# Fitting a minibinder to a GreA/GreB domain

How can a small helical protein grip a surface that mixes nonpolar side chains, exposed backbone and charged groups? That is the problem posed by this site on a Caulobacteraceae protein containing a transcription elongation factor GreA/GreB C-terminal domain.

Target sequence: MTTKTKARPKVRVTEADFEKLAAIGRASRAPMPGASLLLEELERFSIVSDTDRRQKFVRLGSQVTYRDLVLQRERTVRVGLPGEANVDENRISVLAPVGAALMGLSVGDVFRWSGVDEKPREIEVLKIED

Starting binder, 68 residues: MTNYERLRQMSDDELARYLLQQFVVGEKLDIGEEPEPNPEYTPEEIAEFKKKYPAILRALKKEIAEAQ

The two are predicted to dock like this:
Amino acid sequence: MTTKTKARPKVRVTEADFEKLAAIGRASRAPMPGASLLLEELERFSIVSDTDRRQKFVRLGSQVTYRDLVLQRERTVRVGLPGEANVDENRISVLAPVGAALMGLSVGDVFRWSGVDEKPREIEVLKIED
Amino acid sequence: MTNYERLRQMSDDELARYLLQQFVVGEKLDIGEEPEPNPEYTPEEIAEFKKKYPAILRALKKEIAEAQ
């Protein structure tokens, strides 16, 4: 295979988070906003030990500040499992496309996907707080 | 009170509504709009969600049961 994929950042996941995300991915096989993105990412995550703190990346429970590069707006969200979502507290789940997109990214990474309206979305991670 | 404690008190229909809200929130963010915190859904929309996504509802129930 020599076809170059779009430039994508390397994504990392802890062993524990991979198990939780894989369970959501298996449960989400019907078309859902974020589900196809999450399933795509599960194929390319680099799995690291739960105790490996050598590199900082978005994990389940991370508070993430990102810039939407299409809209030129910043948002801060906390990403988690579906049972942790609460829009009033800026808690989103990985069922949301942007929640799935943020998982495993590091500060300075830029990630692109096609939105539900088929328009390009592009974000940059500015800050991660655990 | 944790969100899981609140979710444990919910019926299947209430849990389905909770998940449907997450889909709608995700779509709103994906088009650059502000999500509405407490949208109304008809019983028909909730029933359709349960028919289409029974596995994610089961996964949420398992998540709730495993949380303390």
């Amino acid at each position: 295979m020599t076809t170059k994929t779009k430039a994508r950042p390397k994504v990392r996941v802890t062993e524990a988070d991979f198990e939780k995300l894989a369970a959501i991915g298996r449960a989400s096989r019907a078309p859902m906003p974020g589900a196809s993105l999450l399933l795509e990412e599960l194929e390319r995550f680099s799995i690291v030990s739960d105790t490996d703190r050598r590199q900082k990346f978005v994990r389940l429970g991370s508070q993430v500040t990102y810039r939407d590069l299409v809209l030129q707006r910043e948002r801060t969200v906390r990403v988690g499992l579906p049972g942790e979502a609460n829009v009033d507290e800026n808690r989103i789940s990985v069922l949301a496309p942007v929640g799935a997109a943020l998982m495993g990214l590091s500060v300075g990474d830029v990630f692109r996907w096609s939105g539900v309206d088929e328009k390009p979305r592009e974000i940059e991670v500015l800050k991660i707080e655990d | 009170m944790t969100n899981y404690e609140r979710l444990r008190q919910m019926s299947d229909d209430e849990l389905a509504r909770y998940l449907l809200q997450q889909f709608v929130v995700g779509e709103k963010l994906d088009i650059g709009e502000e999500p509405e915190p407490n949208p109304e859904y008809t019983p028909e929309e909730i029933a359709e969600f349960k028919k289409k996504y029974p596995a994610i509802l089961r996964a949420l129930k398992k998540e709730i049961a495993e949380a303390q």

Every structure and outcome here is computed, with no laboratory measurement behind it. Each design is made from, and compared with, the best so far, called the incumbent.

## 1. V24→I and I56→F

Binder V24 has no steady target partner, while I56, in helix 4, rests against target L95. What happens when both grow?

The design underperforms in silico and is dropped. Binder I24 still finds no partner, and F56 spreads across target S28, M32, A35 and L95. The added contacts do not explain the decline, though the ring may be too bulky here.

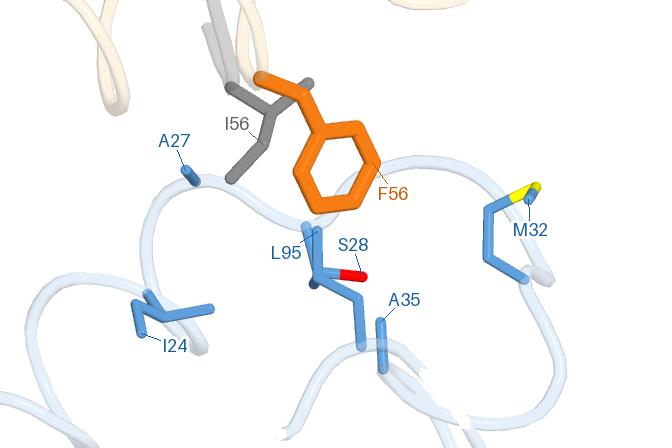
I56→F near target S28, M32, A35 and L95, with the old side chain gray, the new one orange and target residues blue. The close-ups each come from a single predicted structure, whose polar contacts are dashed; only those that persist from model to model count as bonds in the text.

## 2. E27→I and E63→W

Binder E27 grazes target P33 and V116. Binder E63 lies against target L81 and P82 and hydrogen-bonds to the G83 backbone. Can hydrophobic residues replace these glutamates?

By the model, the design is far less likely to bind, and the incumbent stays. No reliable pose emerges. Tryptophan cannot accept a hydrogen bond as glutamate does, a plausible cause, though neither replacement is isolated.

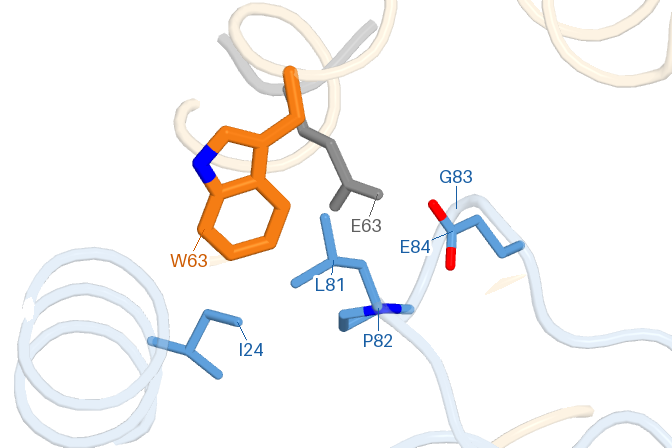
E63→W beside target L81, P82 and G83.

## 3. R6→A and E34→R

Binder R6 makes no lasting target contact, while loop residue E34 forms a salt bridge with target R75. What follows from removing one charge and reversing the other?

The pair is predicted to diminish binding and is discarded. Binder R34 has no steady partner, and neighbouring P35 leaves target V87. Losing the salt bridge probably loosens the loop.

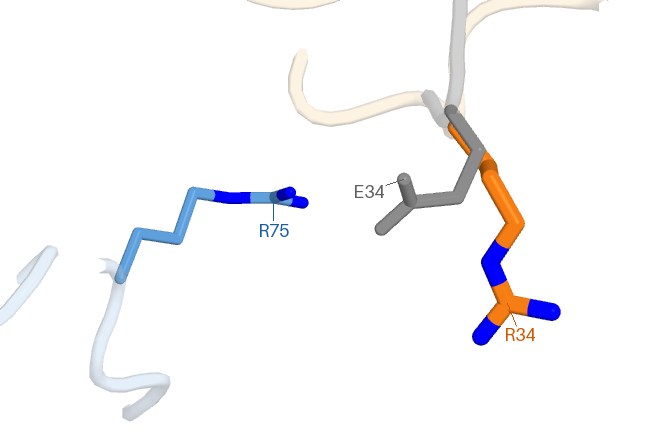
E34→R with target R75.

## 4. Y4→K and D30→L

Binder Y4 covers target G83 and E84. Binder D30 nestles against target P97, G115 and V116, hydrogen-bonding to W113, the V116 backbone and, through its own backbone, R121. How do lysine and leucine compare?

They are predicted to destabilize the complex severely, so neither is kept. Binder K4 disengages. Binder L30 touches target P97, W113 and R121 but retains only the hydrogen bond to R121. Elsewhere, binder L29 leaves target V98, and binder E63 sits near the like-charged target E84. Lost aromatic packing and lost hydrogen bonds could both contribute.

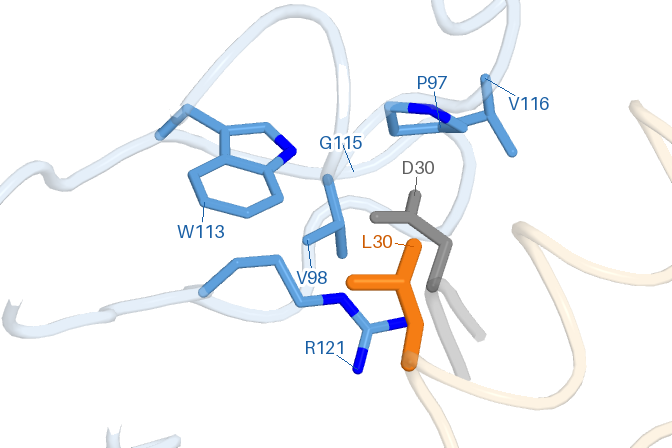
D30→L among target P97, W113, V116 and R121.

## 5. Q22→K and L29→I

In helix 2, binder Q22 touches target P82 and A85 and hydrogen-bonds to S93 and the P82 backbone. Binder L29 meets target R75 and V98. What do a new charge and a shifted branch do?

The design underperforms badly in silico, cannot be placed with confidence and is set aside. Lysine may be unable to reproduce the amide's hydrogen bonds, or isoleucine may suit the helix less well.

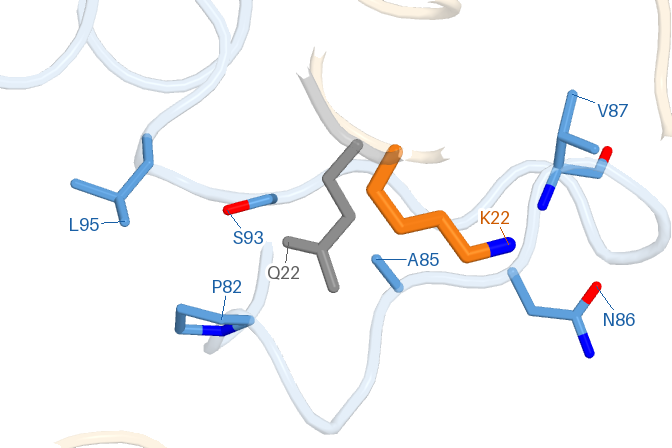
Q22→K near target P82, A85 and S93.

## 6. R6→A and E34→L

Binder R6, which lacks a steady partner, again becomes alanine. What if binder E34, paired with target R75, now becomes leucine?

Predicted binding is much weaker, and the incumbent stands. There is no dependable pose to inspect. Since design 3 shares R6→A, leucine appears to cost more here than arginine. Both forfeit the salt bridge, but the contacts do not explain their difference.

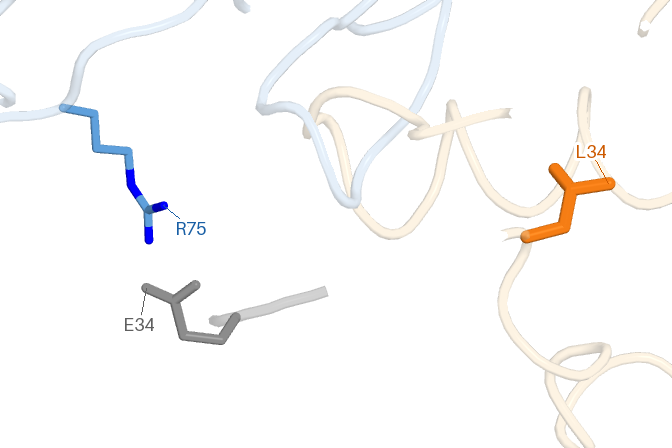
E34→L with target R75, the variant laid onto the earlier design's pose.

## 7. N3→Q and I56→L

In helix 1, binder N3 hydrogen-bonds to the backbone of target G83 and A85. Binder I56 touches target L95. How do a longer amide and a rearranged branch fare?

The design is predicted to bind more tightly and becomes the incumbent. Binder Q3 keeps those bonds and adds one to target N86. Binder L56 contacts target A27 and L95, with a backbone-to-backbone hydrogen bond to A27. Binder F23 also reaches target L95, and binder E34 forms a salt bridge with target R73. Glutamine's reach, leucine's fit or both may be responsible.

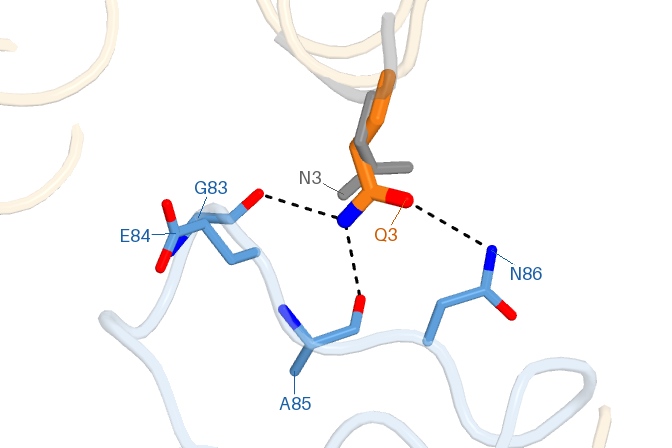
N3→Q beside target G83, A85 and N86.

## 8. Y18→F and A55→I

Binder Y18 lies on target P82 and G83, hydrogen-bonding to their backbone and that of A85. Binder A55 touches target A27. What comes of removing the hydroxyl and enlarging the alanine?

Predicted binding is about the same, so the incumbent remains. Binder F18 covers target P82, G83 and A85, and binder I55 stays on target A27. Binder L56 gains target M32, while binder E34 loses target R73. The ring may matter more than its hydroxyl, unless gains and losses cancel.

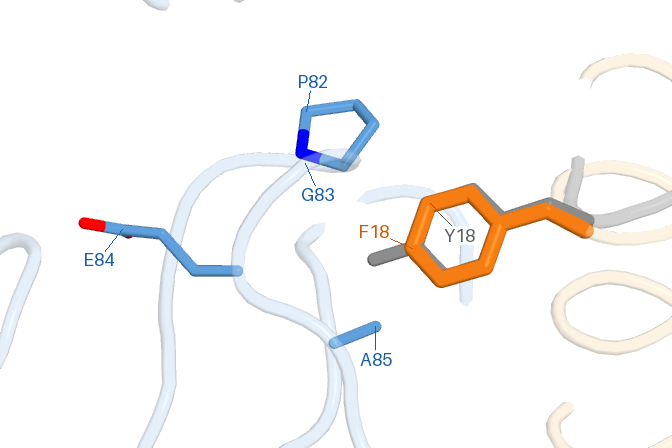
Y18→F against target P82, G83 and A85.

## 9. E27→D and E63→P

Binder E27 now contacts target V116, while binder E63 still meets target L81, P82 and the G83 backbone. What do a shorter acid and a proline bring?

The model finds binding far less likely, with no trustworthy pose, and both replacements are dropped. Proline removes the carboxylate and may distort helix 4, although the shorter acid could contribute too.

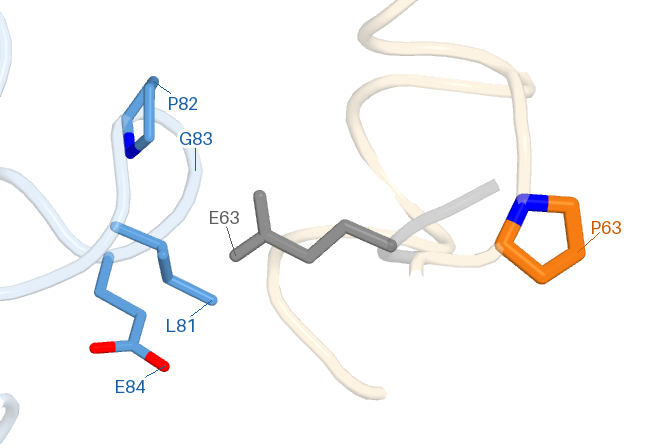
E63→P near target L81, P82 and G83.

## 10. F23→V and E27→I

In helix 2, binder F23 rests on target M32 and L95, and binder E27 on target V116. How do two branched hydrophobic residues serve instead?

They are predicted to boost binding, and this design becomes the incumbent. Binder V23 retains target M32 but not L95, while binder I27 settles on target P33. Compact nonpolar groups plausibly suit this methionine and proline patch. Neither replacement earns sole credit, but the presence of E27→I here points suspicion in design 2 toward E63→W.

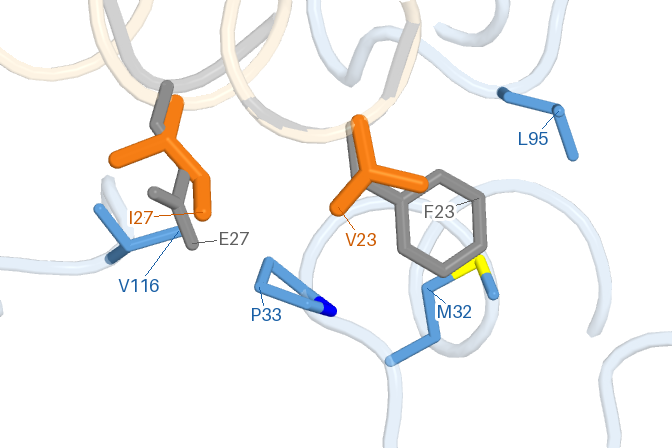
F23→V and E27→I with target M32, P33, L95 and V116.

## 11. I31→V and A59→Y

Binder I31 contacts target D117, and binder A59 only brushes target A27. What happens when the first shrinks and the second grows?

The design roughly matches the incumbent in silico and is not adopted. Binder V31 keeps its partner, and Y59 reaches target A23, I24, A27 and P82. Binder I27 gains target V116, but binder Y18 no longer lies against target P82. The new packing may partly just replace the old.

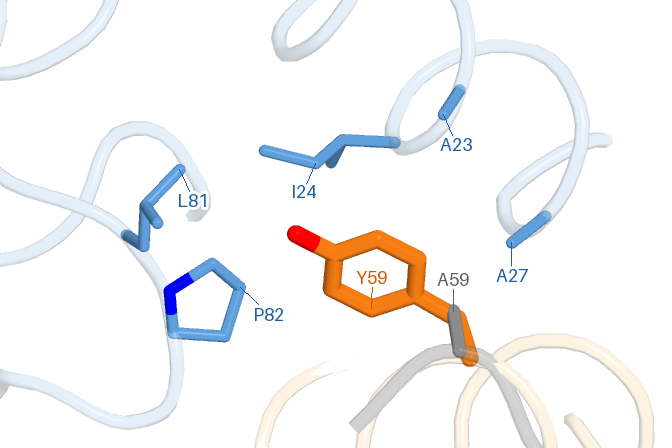
A59→Y among target A23, I24, A27 and P82.

## 12. D30→S and L56→V

Binder D30 touches target P97, G115 and V116 and hydrogen-bonds to W113 and the V116 backbone. Binder L56 now spans target M32 and L95. What does shortening both do?

It is predicted to destabilize the complex greatly, and the incumbent holds. Binder S30 makes only a backbone hydrogen bond to target R121. Binder V56 touches target S28 and M32, and both it and binder Q22 lose target L95. The smaller side chains probably cannot reach all their former partners.

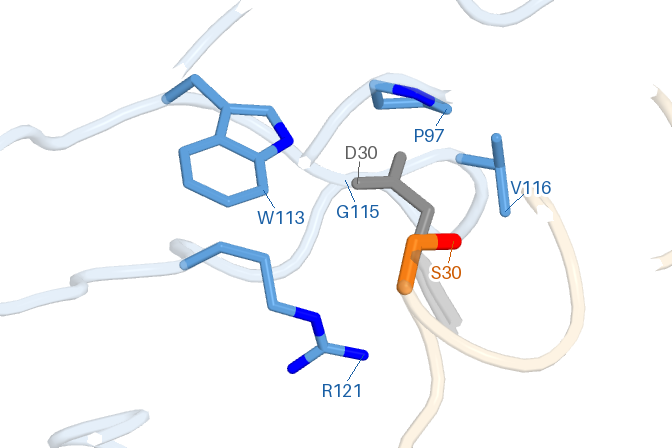
D30→S near target W113, V116 and R121.

## 13. Y18→S and L56→E

Binder Y18 covers target P82 and G83 and bonds to the backbone there, while binder L56 sits against target M32 and L95. Can serine and glutamate fill these roles?

The design is predicted to bind more weakly and is discarded. Binder S18 has no steady contact, and E56 lies by target S28 and M32. Binder F49 gains target M32, but binder Q22 and A55 lose target L95 and A27, respectively, and binder Y53 loses its hydrogen bond to target P31. Removing the ring and bringing charge to a nonpolar patch are both plausible costs.

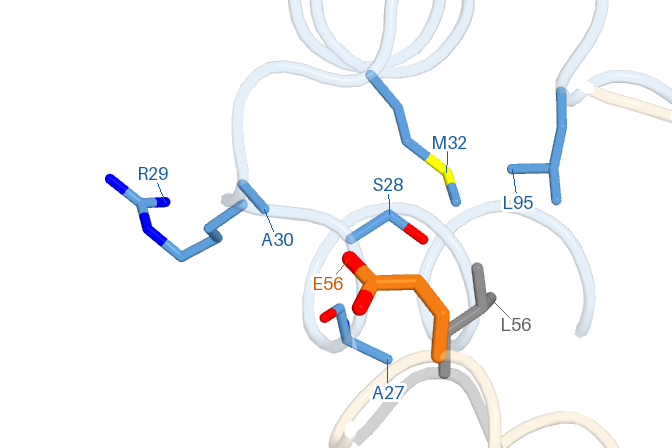
L56→E beside target S28, M32 and L95.

## 14. L29→F and E63→N

Binder L29 rests on target V98, and binder E63 engages target L81, P82 and the G83 backbone. How do an aromatic ring and a short amide perform?

The design falls far below the incumbent in silico and is not kept. Binder F29 contacts target R75, I92 and V98, while binder N63 merely skims target L81 and G83. The lost glutamate interactions are a likely cause, though the ring's wider contact need not be helpful.

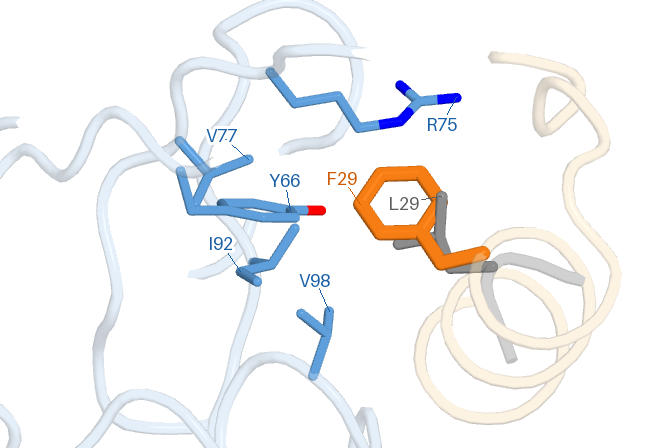
L29→F among target R75, I92 and V98.

## 15. L19→Y and E34→L

Binder L19 lightly touches target P82 and L95, and binder E34 pairs with target R75. What results from enlarging one and neutralizing the other?

The replacements are predicted to diminish binding sharply, so neither advances. Binder Y19 presses on target P82 and L95, and binder L56 gains target S28. However, binder Y18 and Q22 lose their packing against target P82, and Q22 its hydrogen bond there. Binder L34 scarcely reaches target R75. Crowding by tyrosine may compound the missing salt bridge.

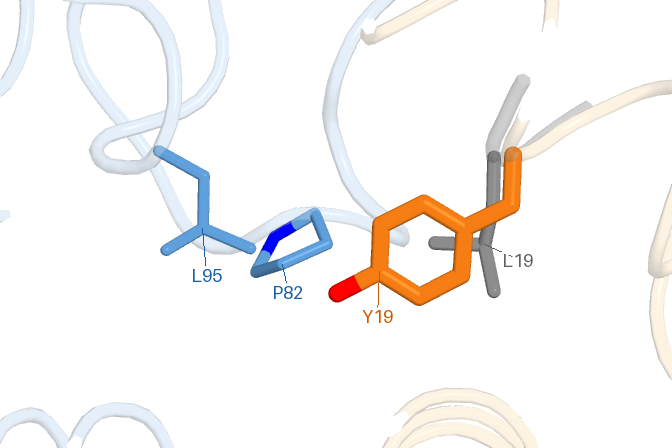
L19→Y with target P82 and L95.

## 16. Y18→K and E63→K

Binder Y18 and E63 both touch target P82 and hydrogen-bond to the G83 backbone, next to the acidic target E84. Do two lysines suit this neighbourhood?

By the model, binding becomes much less likely, and the incumbent stays. No convincing pose is found. Any attraction to target E84 presumably fails to replace the ring's packing and the carboxylate's hydrogen bond.

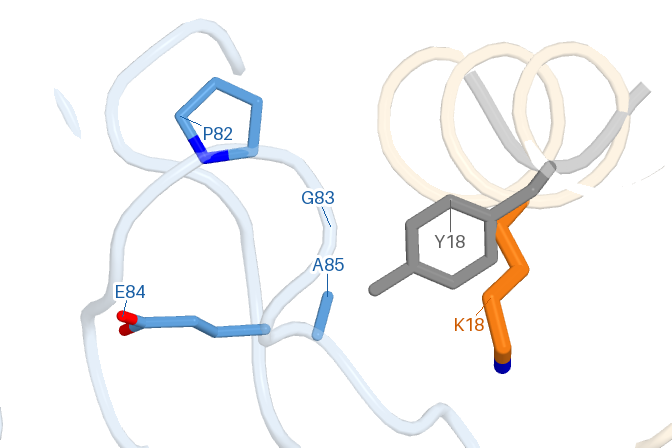
Y18→K near target P82, G83 and E84.

## The resulting binder

Design 10 is the overall best. It carries N3→Q, F23→V, E27→I and I56→L, has a confidently predicted interface and far outperforms the start in silico.

Final sequence: MTQYERLRQMSDDELARYLLQQVVVGIKLDIGEEPEPNPEYTPEEIAEFKKKYPALLRALKKEIAEAQ

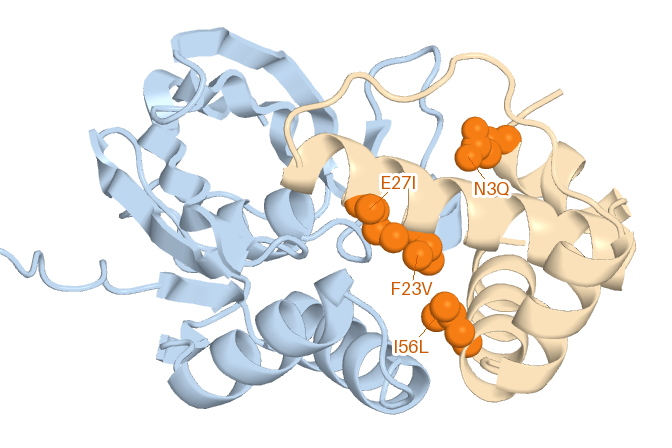
The final complex, with the target pale blue, the binder pale orange and side chains that differ from the start as orange spheres.

## What this target wants

Because replacements came in pairs, preferences at single positions are inferences. The predictions favor surrounding the target's L81 to A85 stretch with packing and backbone hydrogen bonds, using binder amides at 3 and 22, aromatic rings at 4 and 18, and glutamate at 63. Every design that replaces binder E63 underperforms heavily in silico, whereas the Y18 hydroxyl appears dispensable.

They also favor two more binder acids: D30, hydrogen-bonding to target W113 and V116, and E34, pairing with target R75. Against target M32, P33 and L95, they favor moderate aliphatic side chains, namely binder V23, I27 and L56, with binder L29 retained against target V98.

The predictions argue against removing those three acids, putting lysine around target P82 to A85, or making binder position 56 aromatic, shorter or charged. Extra aromatic bulk at binder 19, 29 or 59 adds contacts, yet none of those designs improves predicted binding.